Target, an Xcc1710-like domain-containing protein from Burkholderiaceae: MQRGPPARRATAPRNAAHRPVPETPHTLPPRAAAGAPDGIPALKLHSSDPSNALNTFTAYGDGYIEINKVRYEQSLLVMPEGAVVPWDVARFEDLAPEHFARLLDLAPELVVFGSGNRLRFPHPRLTAVLAAQRIGVETMDIQAACRTYNILMAEGRKVAAALLIERD

Starting design, a 71-residue minibinder: MSHERPSDEEFDEILDEAYERFEEKARESGKVSREKVREFQAGLEEAYRLYEQGYSESYVRSFLEKIFRRL

The predicted pose of the binder on its target:
Amino acid sequence: MQRGPPARRATAPRNAAHRPVPETPHTLPPRAAAGAPDGIPALKLHSSDPSNALNTFTAYGDGYIEINKVRYEQSLLVMPEGAVVPWDVARFEDLAPEHFARLLDLAPELVVFGSGNRLRFPHPRLTAVLAAQRIGVETMDIQAACRTYNILMAEGRKVAAALLIERD
Amino acid sequence: MSHERPSDEEFDEILDEAYERFEEKARESGKVSREKVREFQAGLEEAYRLYEQGYSESYVRSFLEKIFRRL
């Protein structure tokens, strides 16, 4: 059984950049749910319905995010196209190489890693599997990650958001 | 010691020192740009690659020192 070193709060940056990374105004792209009609939740799409609305972050707050106005309160992997994927990790210290290896199946051009309510750098051994495939990882807090993803997605980039949502 | 490849635990200590130093620089400047965060993270990834390739502790520490001079 293979097991990477867990991310450790005591050894990882505890207080690196507690303040969010400065960005342009915190405004989501307009009409983030423009492709999703009212009353058709993404979770109930029929197999015959084309799911061609892009996944767009439409809100975020303490312990949650919204994608196309649907609220999620758990860690997620998000691509511009396709279903929102649950990310099976709930705490930073529980991150392991296999959590980042999940992103290989999504084949993104780059990964925006939202490390939670504060900036925390994953140990490089956790993201090494992505680096080996030349998939860059940019770390930021959740709010910055959502904004950055929306911008890159709107530019047509094949970006993945890997968002850690912890429940303390 | 400094001319040998660090153990896993010694490398983790080097990373911990780098994290603490980055936090200290961020606190002194009062803010951290996305570009500086990206440069620091890329530096940690390269330090890890050098460590994985068998470079010595002194080499890895020297590399990280160059990163901090640019931050």

The site comprises a target loop from L119 to H123, the helical residues P124, R125, T127 and A128 that follow it, and a strand from V137 to M140, with A144, T148 and L152 also contributing. The binder approaches with its first two helices. Every structure and outcome here comes from a structure prediction model, and none has been measured in an assay. Mutations always refer to the binder, and each variant is compared with the baseline, the best design up to that point, which is initially the starting design.

F11W causes a large fall in predicted affinity. In helix 1, the original phenylalanine rests against target H123, whereas with tryptophan the model cannot place the binder reliably. Both residues are aromatic, so the larger indole may simply not fit the available space.

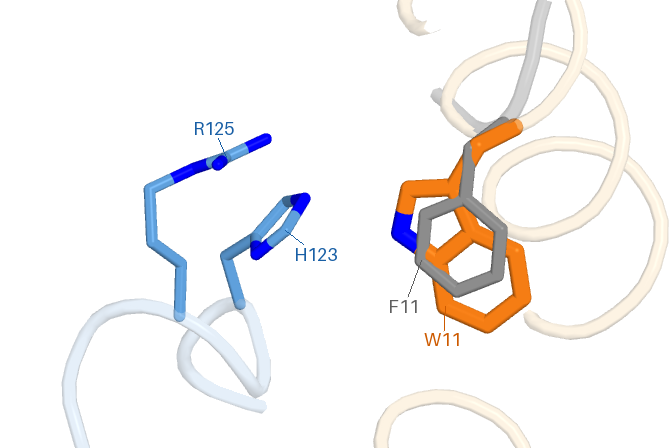
F11W beside target H123 and R125, with the old side chain in gray, the new one in orange and target residues in blue. Each close-up shows one of several predicted models, with close polar atoms joined by dashes; the text follows the consensus of the predictions, so the two can differ.

Q41D is predicted to be very harmful. The helix 2 glutamine lies against target F121 and hydrogen bonds to T139, including its backbone. Aspartate retains these interactions in a shifted arrangement, and binder L44 now meets F121, so the contacts alone do not explain the loss. A shorter reach and a negative charge near target E138 are possible causes.

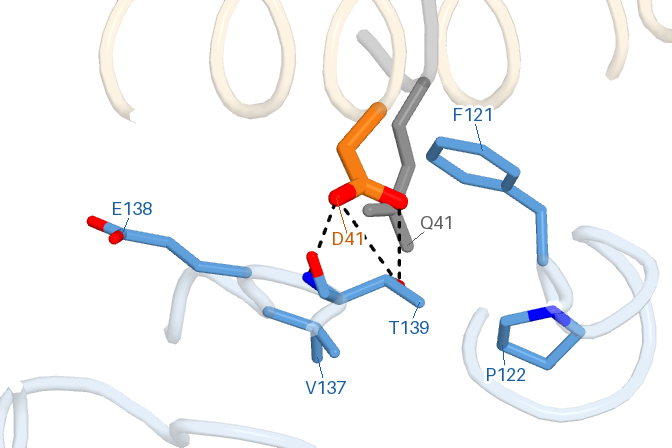
Q41D with target F121, P122 and V137 to T139.

With L15D, predicted affinity falls sharply. The helix 1 leucine sits against target H123 and P124, while the aspartate variant has no dependable placement. Covering these rings probably calls for a nonpolar side chain, since a carboxylate is costly to remove from water.

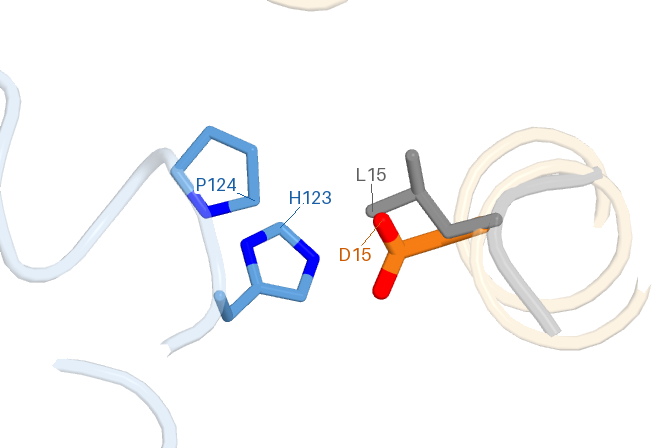
L15D near target H123 and P124, with the variant laid onto the earlier design's pose.

E20W is predicted to be harmful. Neither side chain at this helix 1 position contacts the target consistently. The binder nevertheless shifts, and its Q41 gains a hydrogen bond to the backbone of target V137. These contacts offer no clear reason for the decline.

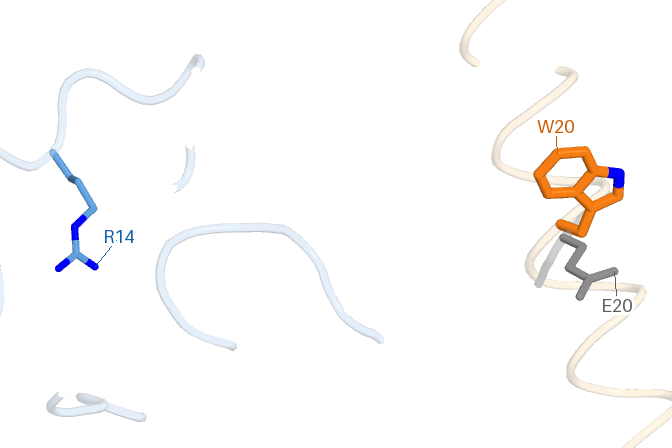
E20W with target R14.

R34Y + E45L + Y48L brings a steep fall in predicted affinity. All three mutations lie in helix 2. In the baseline, R34 forms a salt bridge with target E138, E45 grazes target P124, T127 and V137, and Y48 spreads across target H123, P124, R125 and A128. The variant cannot be positioned with confidence. Losing the charge pair or the broad aromatic face could each matter, but their effects are not separated here.

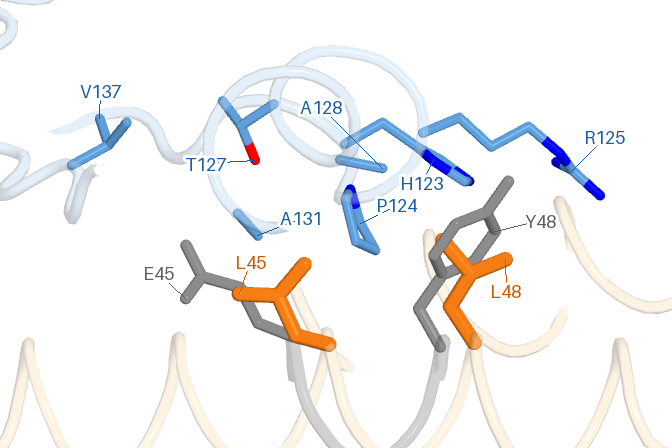
Y48L and E45L with target H123 to R125, T127, A128, A131 and V137.

For D16N + G30D + Q41N, predicted affinity again falls greatly. Positions 16, in helix 1, and 30, in a loop, have no persistent target contact before or after. As the binder shifts, L44 meets target F121, and N41 stays against F121 but trades the hydrogen bonds with T139 for one to the V137 backbone. Together with Q41D, this suggests that glutamine's length matters, although the accompanying mutations may contribute.

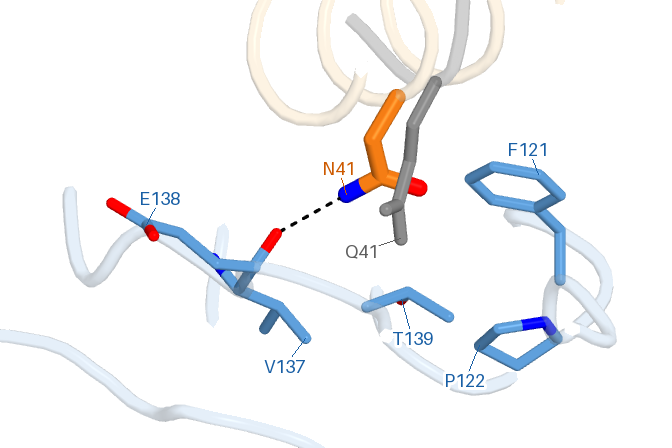
Q41N with target F121, P122 and V137 to T139.

E45Q raises predicted affinity. Where the helix 2 glutamate only brushes the target, glutamine, with the binder slightly repositioned, settles against P124, T127 and A131 and hydrogen bonds to T127 and the P124 backbone. An amide can donate a hydrogen bond to a backbone carbonyl, which a carboxylate cannot, and it probably suits this uncharged patch better. The variant becomes the baseline.

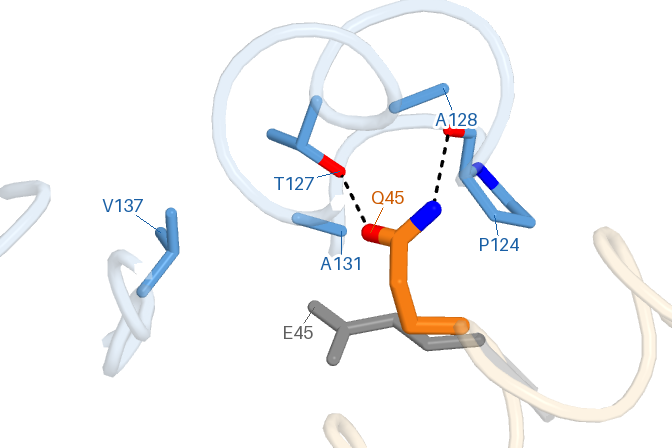
E45Q with target P124, T127, A128, A131 and V137.

Y19E + Y48L + Q53A is predicted to be harmful. In helix 1, E19 preserves the tyrosine's contact with target F121 and adds a hydrogen bond to its backbone. In helix 2, position 53 stays clear of the target, while L48 retains target P124 and R125 but gives up H123 and A128. The binder moves, and its Q45 loses packing against target T127. Reduced coverage at position 48 is a plausible cause, though not an isolated one.

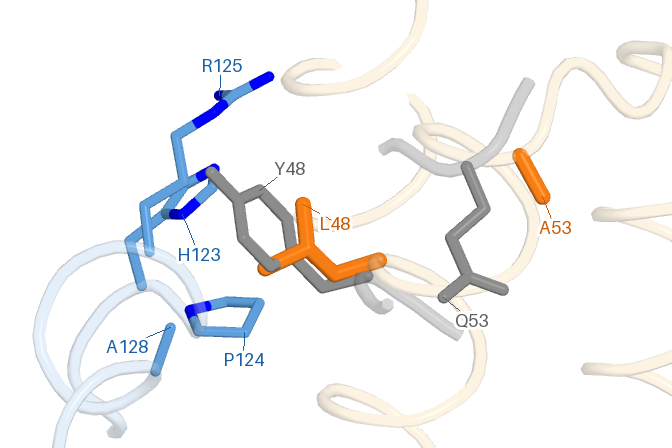
Y48L and Q53A with target H123, P124, R125 and A128.

With Y19E + V37K + E52L, predicted affinity rises. E19 again lies against target F121 and bonds to its backbone. In helix 2, K37 keeps the valine's contacts with target L119 and F121 and extends to M140, presumably through its longer hydrocarbon stem, while position 52 remains out of steady contact. In the adjusted complex, binder F11 regains target H123 and binder L44 meets F121, but Q45 loses its hydrogen bonds and its packing against target P124. No single mutation can be credited, and all three join E45Q in the new baseline.

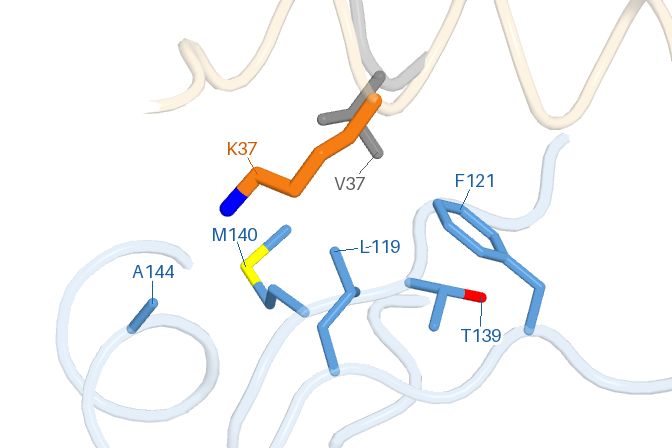
V37K with target L119, F121, T139, M140 and A144.

L44A + Y48R + Y51E is predicted to be severely harmful. Along helix 2 of the baseline, L44 touches target F121, Y48 covers target H123 to R125, and Y51 has no regular partner. The model finds no reliable arrangement for the variant. Alanine removes nonpolar bulk, and arginine would bring a positive charge near target R125, so either could be responsible, as could an indirect effect of Y51E.

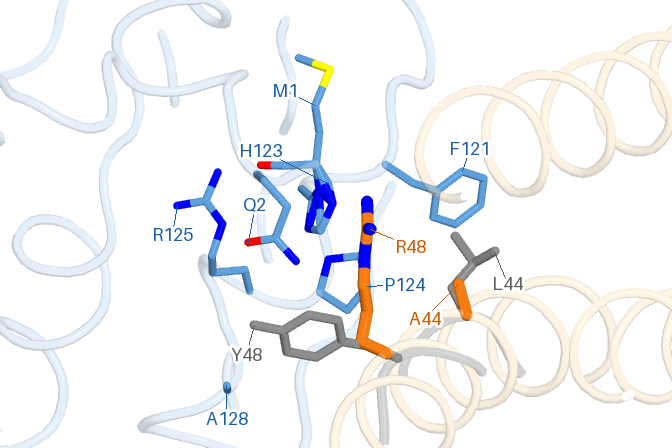
Y48R and L44A near target F121, H123 to R125 and A128, with the variant laid onto the earlier design's pose.

Predicted affinity falls steeply with E9L + E23Q + Q41I. In helix 1, position 9 remains away from the target, and Q23 turns a glancing contact with target L119 into a hydrogen bond to its backbone. I41 keeps target F121 but loses V137 and the hydrogen bonds to T139, which its side chain cannot make. Binder K37 picks up the T139 backbone but leaves F121, and binder R34 and R38 lose their packing against target T148 and E138, respectively. Removing the amide at position 41 is the likeliest cause, though it is not tested alone.

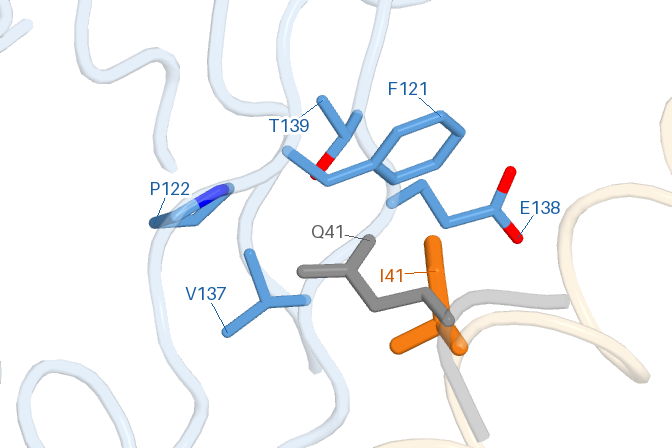
Q41I with target F121, P122 and V137 to T139.

Y48L on its own lowers predicted affinity drastically. The tyrosine spans target H123, P124 and R125, and with leucine the binder's position becomes uncertain. Hydrophobicity alone therefore seems insufficient, and the broad ring is probably what suits this surface. The result also supports a role for Y48L in the earlier combinations that contain it.

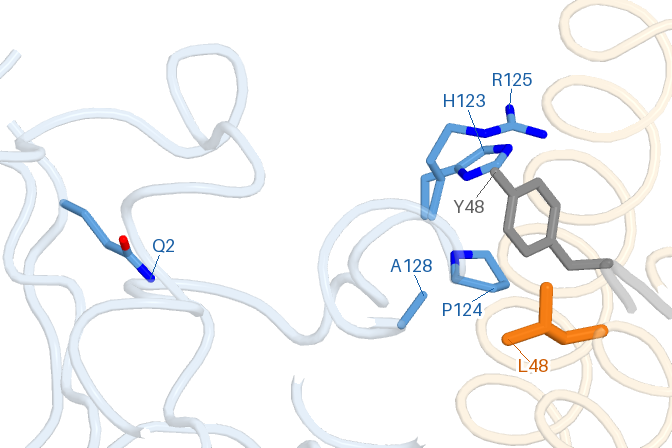
Y48L with target Q2, H123 to R125 and A128.

D12E + R34K + L44V is predicted to be harmful. In helix 1, E12 keeps the hydrogen bond to target H123, adds packing against it and forms a salt bridge with R125. K34, however, loses the arginine's salt bridge with target E138 and only skims E138 and T148, while V44 contacts target P124 instead of F121. Binder Q45 recovers its bonds to target P124 and T127, but binder F11 leaves H123 and E19 leaves F121. The losses around F121 and E138 may outweigh the gains, although no one mutation can be blamed.

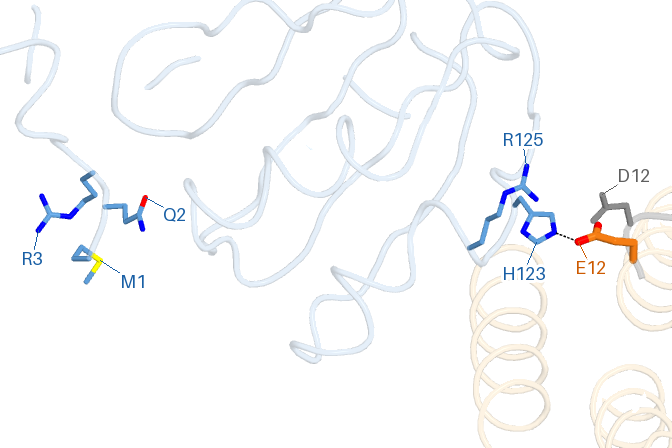
D12E with target M1, Q2, R3, H123 and R125.

D8E is predicted to be harmless, leaving affinity about where it was. The helix 1 aspartate has no lasting target contact, whereas the longer glutamate reaches target R125 in a somewhat shifted complex. This salt bridge brings no evident benefit, perhaps because water competes for both charges, and the baseline is kept.

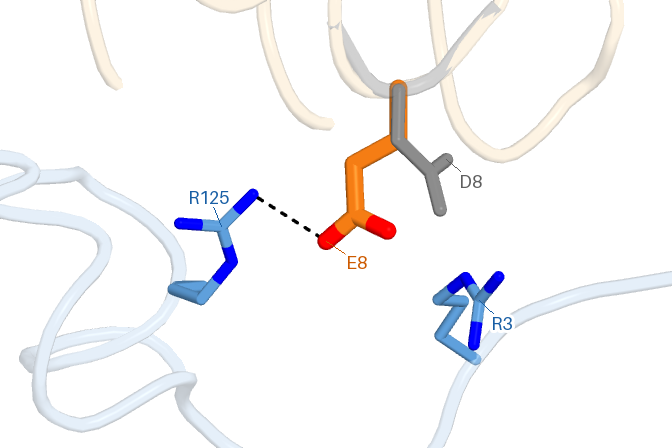
D8E with target R3 and R125, the old binder laid onto the new pose.

D12I produces a large fall in predicted affinity. The aspartate's hydrogen bond to target H123 gives way to nonpolar contact with H123 and P124, and the binder adopts a different orientation. A polar partner for the histidine may help to set the position of helix 1, a role that added packing does not appear to replace.

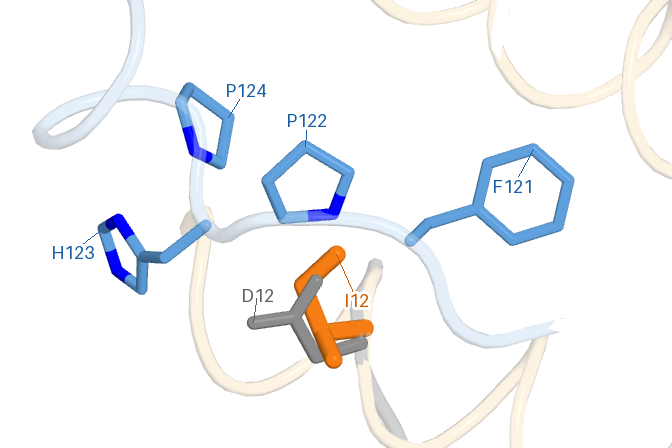
D12I with target F121 to P124, the old binder laid onto the new pose.

Y55K leaves predicted affinity essentially unchanged. Neither tyrosine nor lysine at this loop position engages the target consistently, which may explain why such different side chains are tolerated. The mutation is not carried forward.

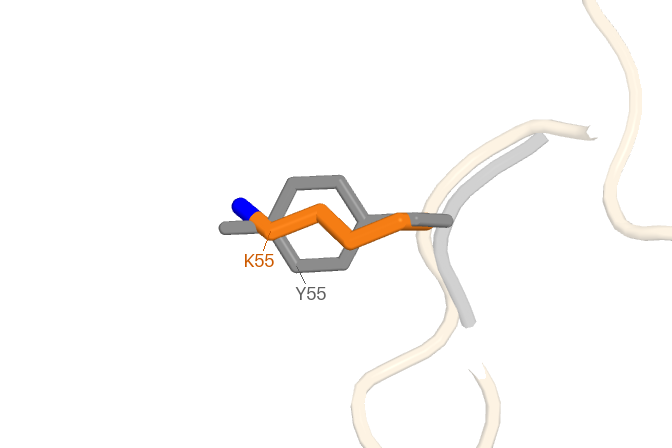
Y55K, with no target residue close enough to be drawn.

L44D is predicted to be highly harmful. Leucine rests against the ring of target F121, whereas aspartate makes only faint contact with F121 and P124. It probably both withdraws nonpolar surface and places a charge in a poorly hydrated spot. The earlier variants with alanine and valine here are consistent with a need for leucine's bulk.

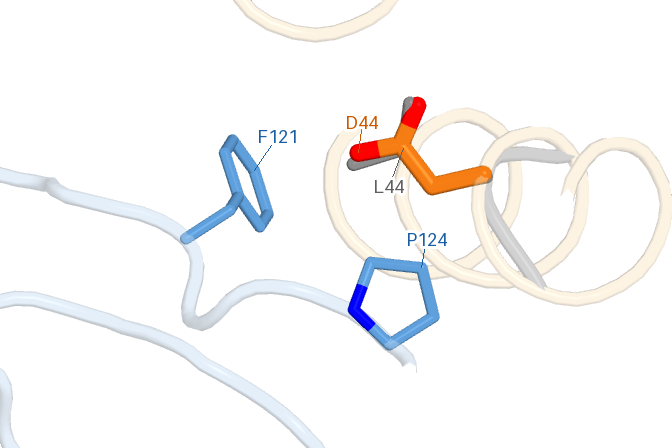
L44D with target F121 and P124, the old binder laid onto the new pose.

The best design overall is Y19E + V37K + E45Q + E52L. Its predicted affinity is far higher than that of the starting design, and its interface is modelled with confidence.

Final design: MSHERPSDEEFDEILDEAEERFEEKARESGKVSREKKREFQAGLQEAYRLYLQGYSESYVRSFLEKIFRRL

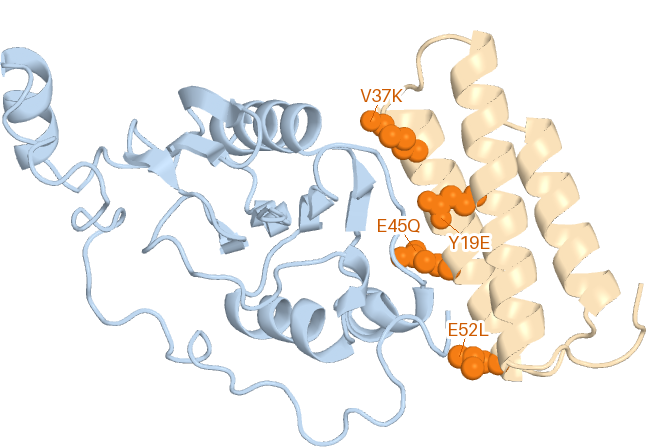
The final complex, with the target in pale blue, the binder in pale orange and the side chains that differ from the start as orange spheres.

The predictions favor a binder that surrounds target F121, here with E19, F22, K37, F40, Q41 and L44. Position 44 appears to need a sizeable nonpolar side chain, and position 41 a long, neutral amide that reaches target T139. Along target H123 to R125, they favor phenylalanine at binder position 11, a hydrophobic residue at 15, a hydrogen-bonding residue such as aspartate at 12, and the broad ring of tyrosine at 48. Binder R34 and R38 complement target E138, although neither is tested alone. Glutamine is preferred to glutamate at 45, even though its hydrogen bonds do not persist in the final design, while E19, K37 and L52 are supported only as a set. The changes to avoid are aspartate at 15, 41 or 44, tryptophan at 11 or 20, isoleucine at 12 and leucine at 48. An added salt bridge or hydrogen bond does not by itself raise predicted affinity, least of all when the existing fit around target F121 and H123 is disturbed.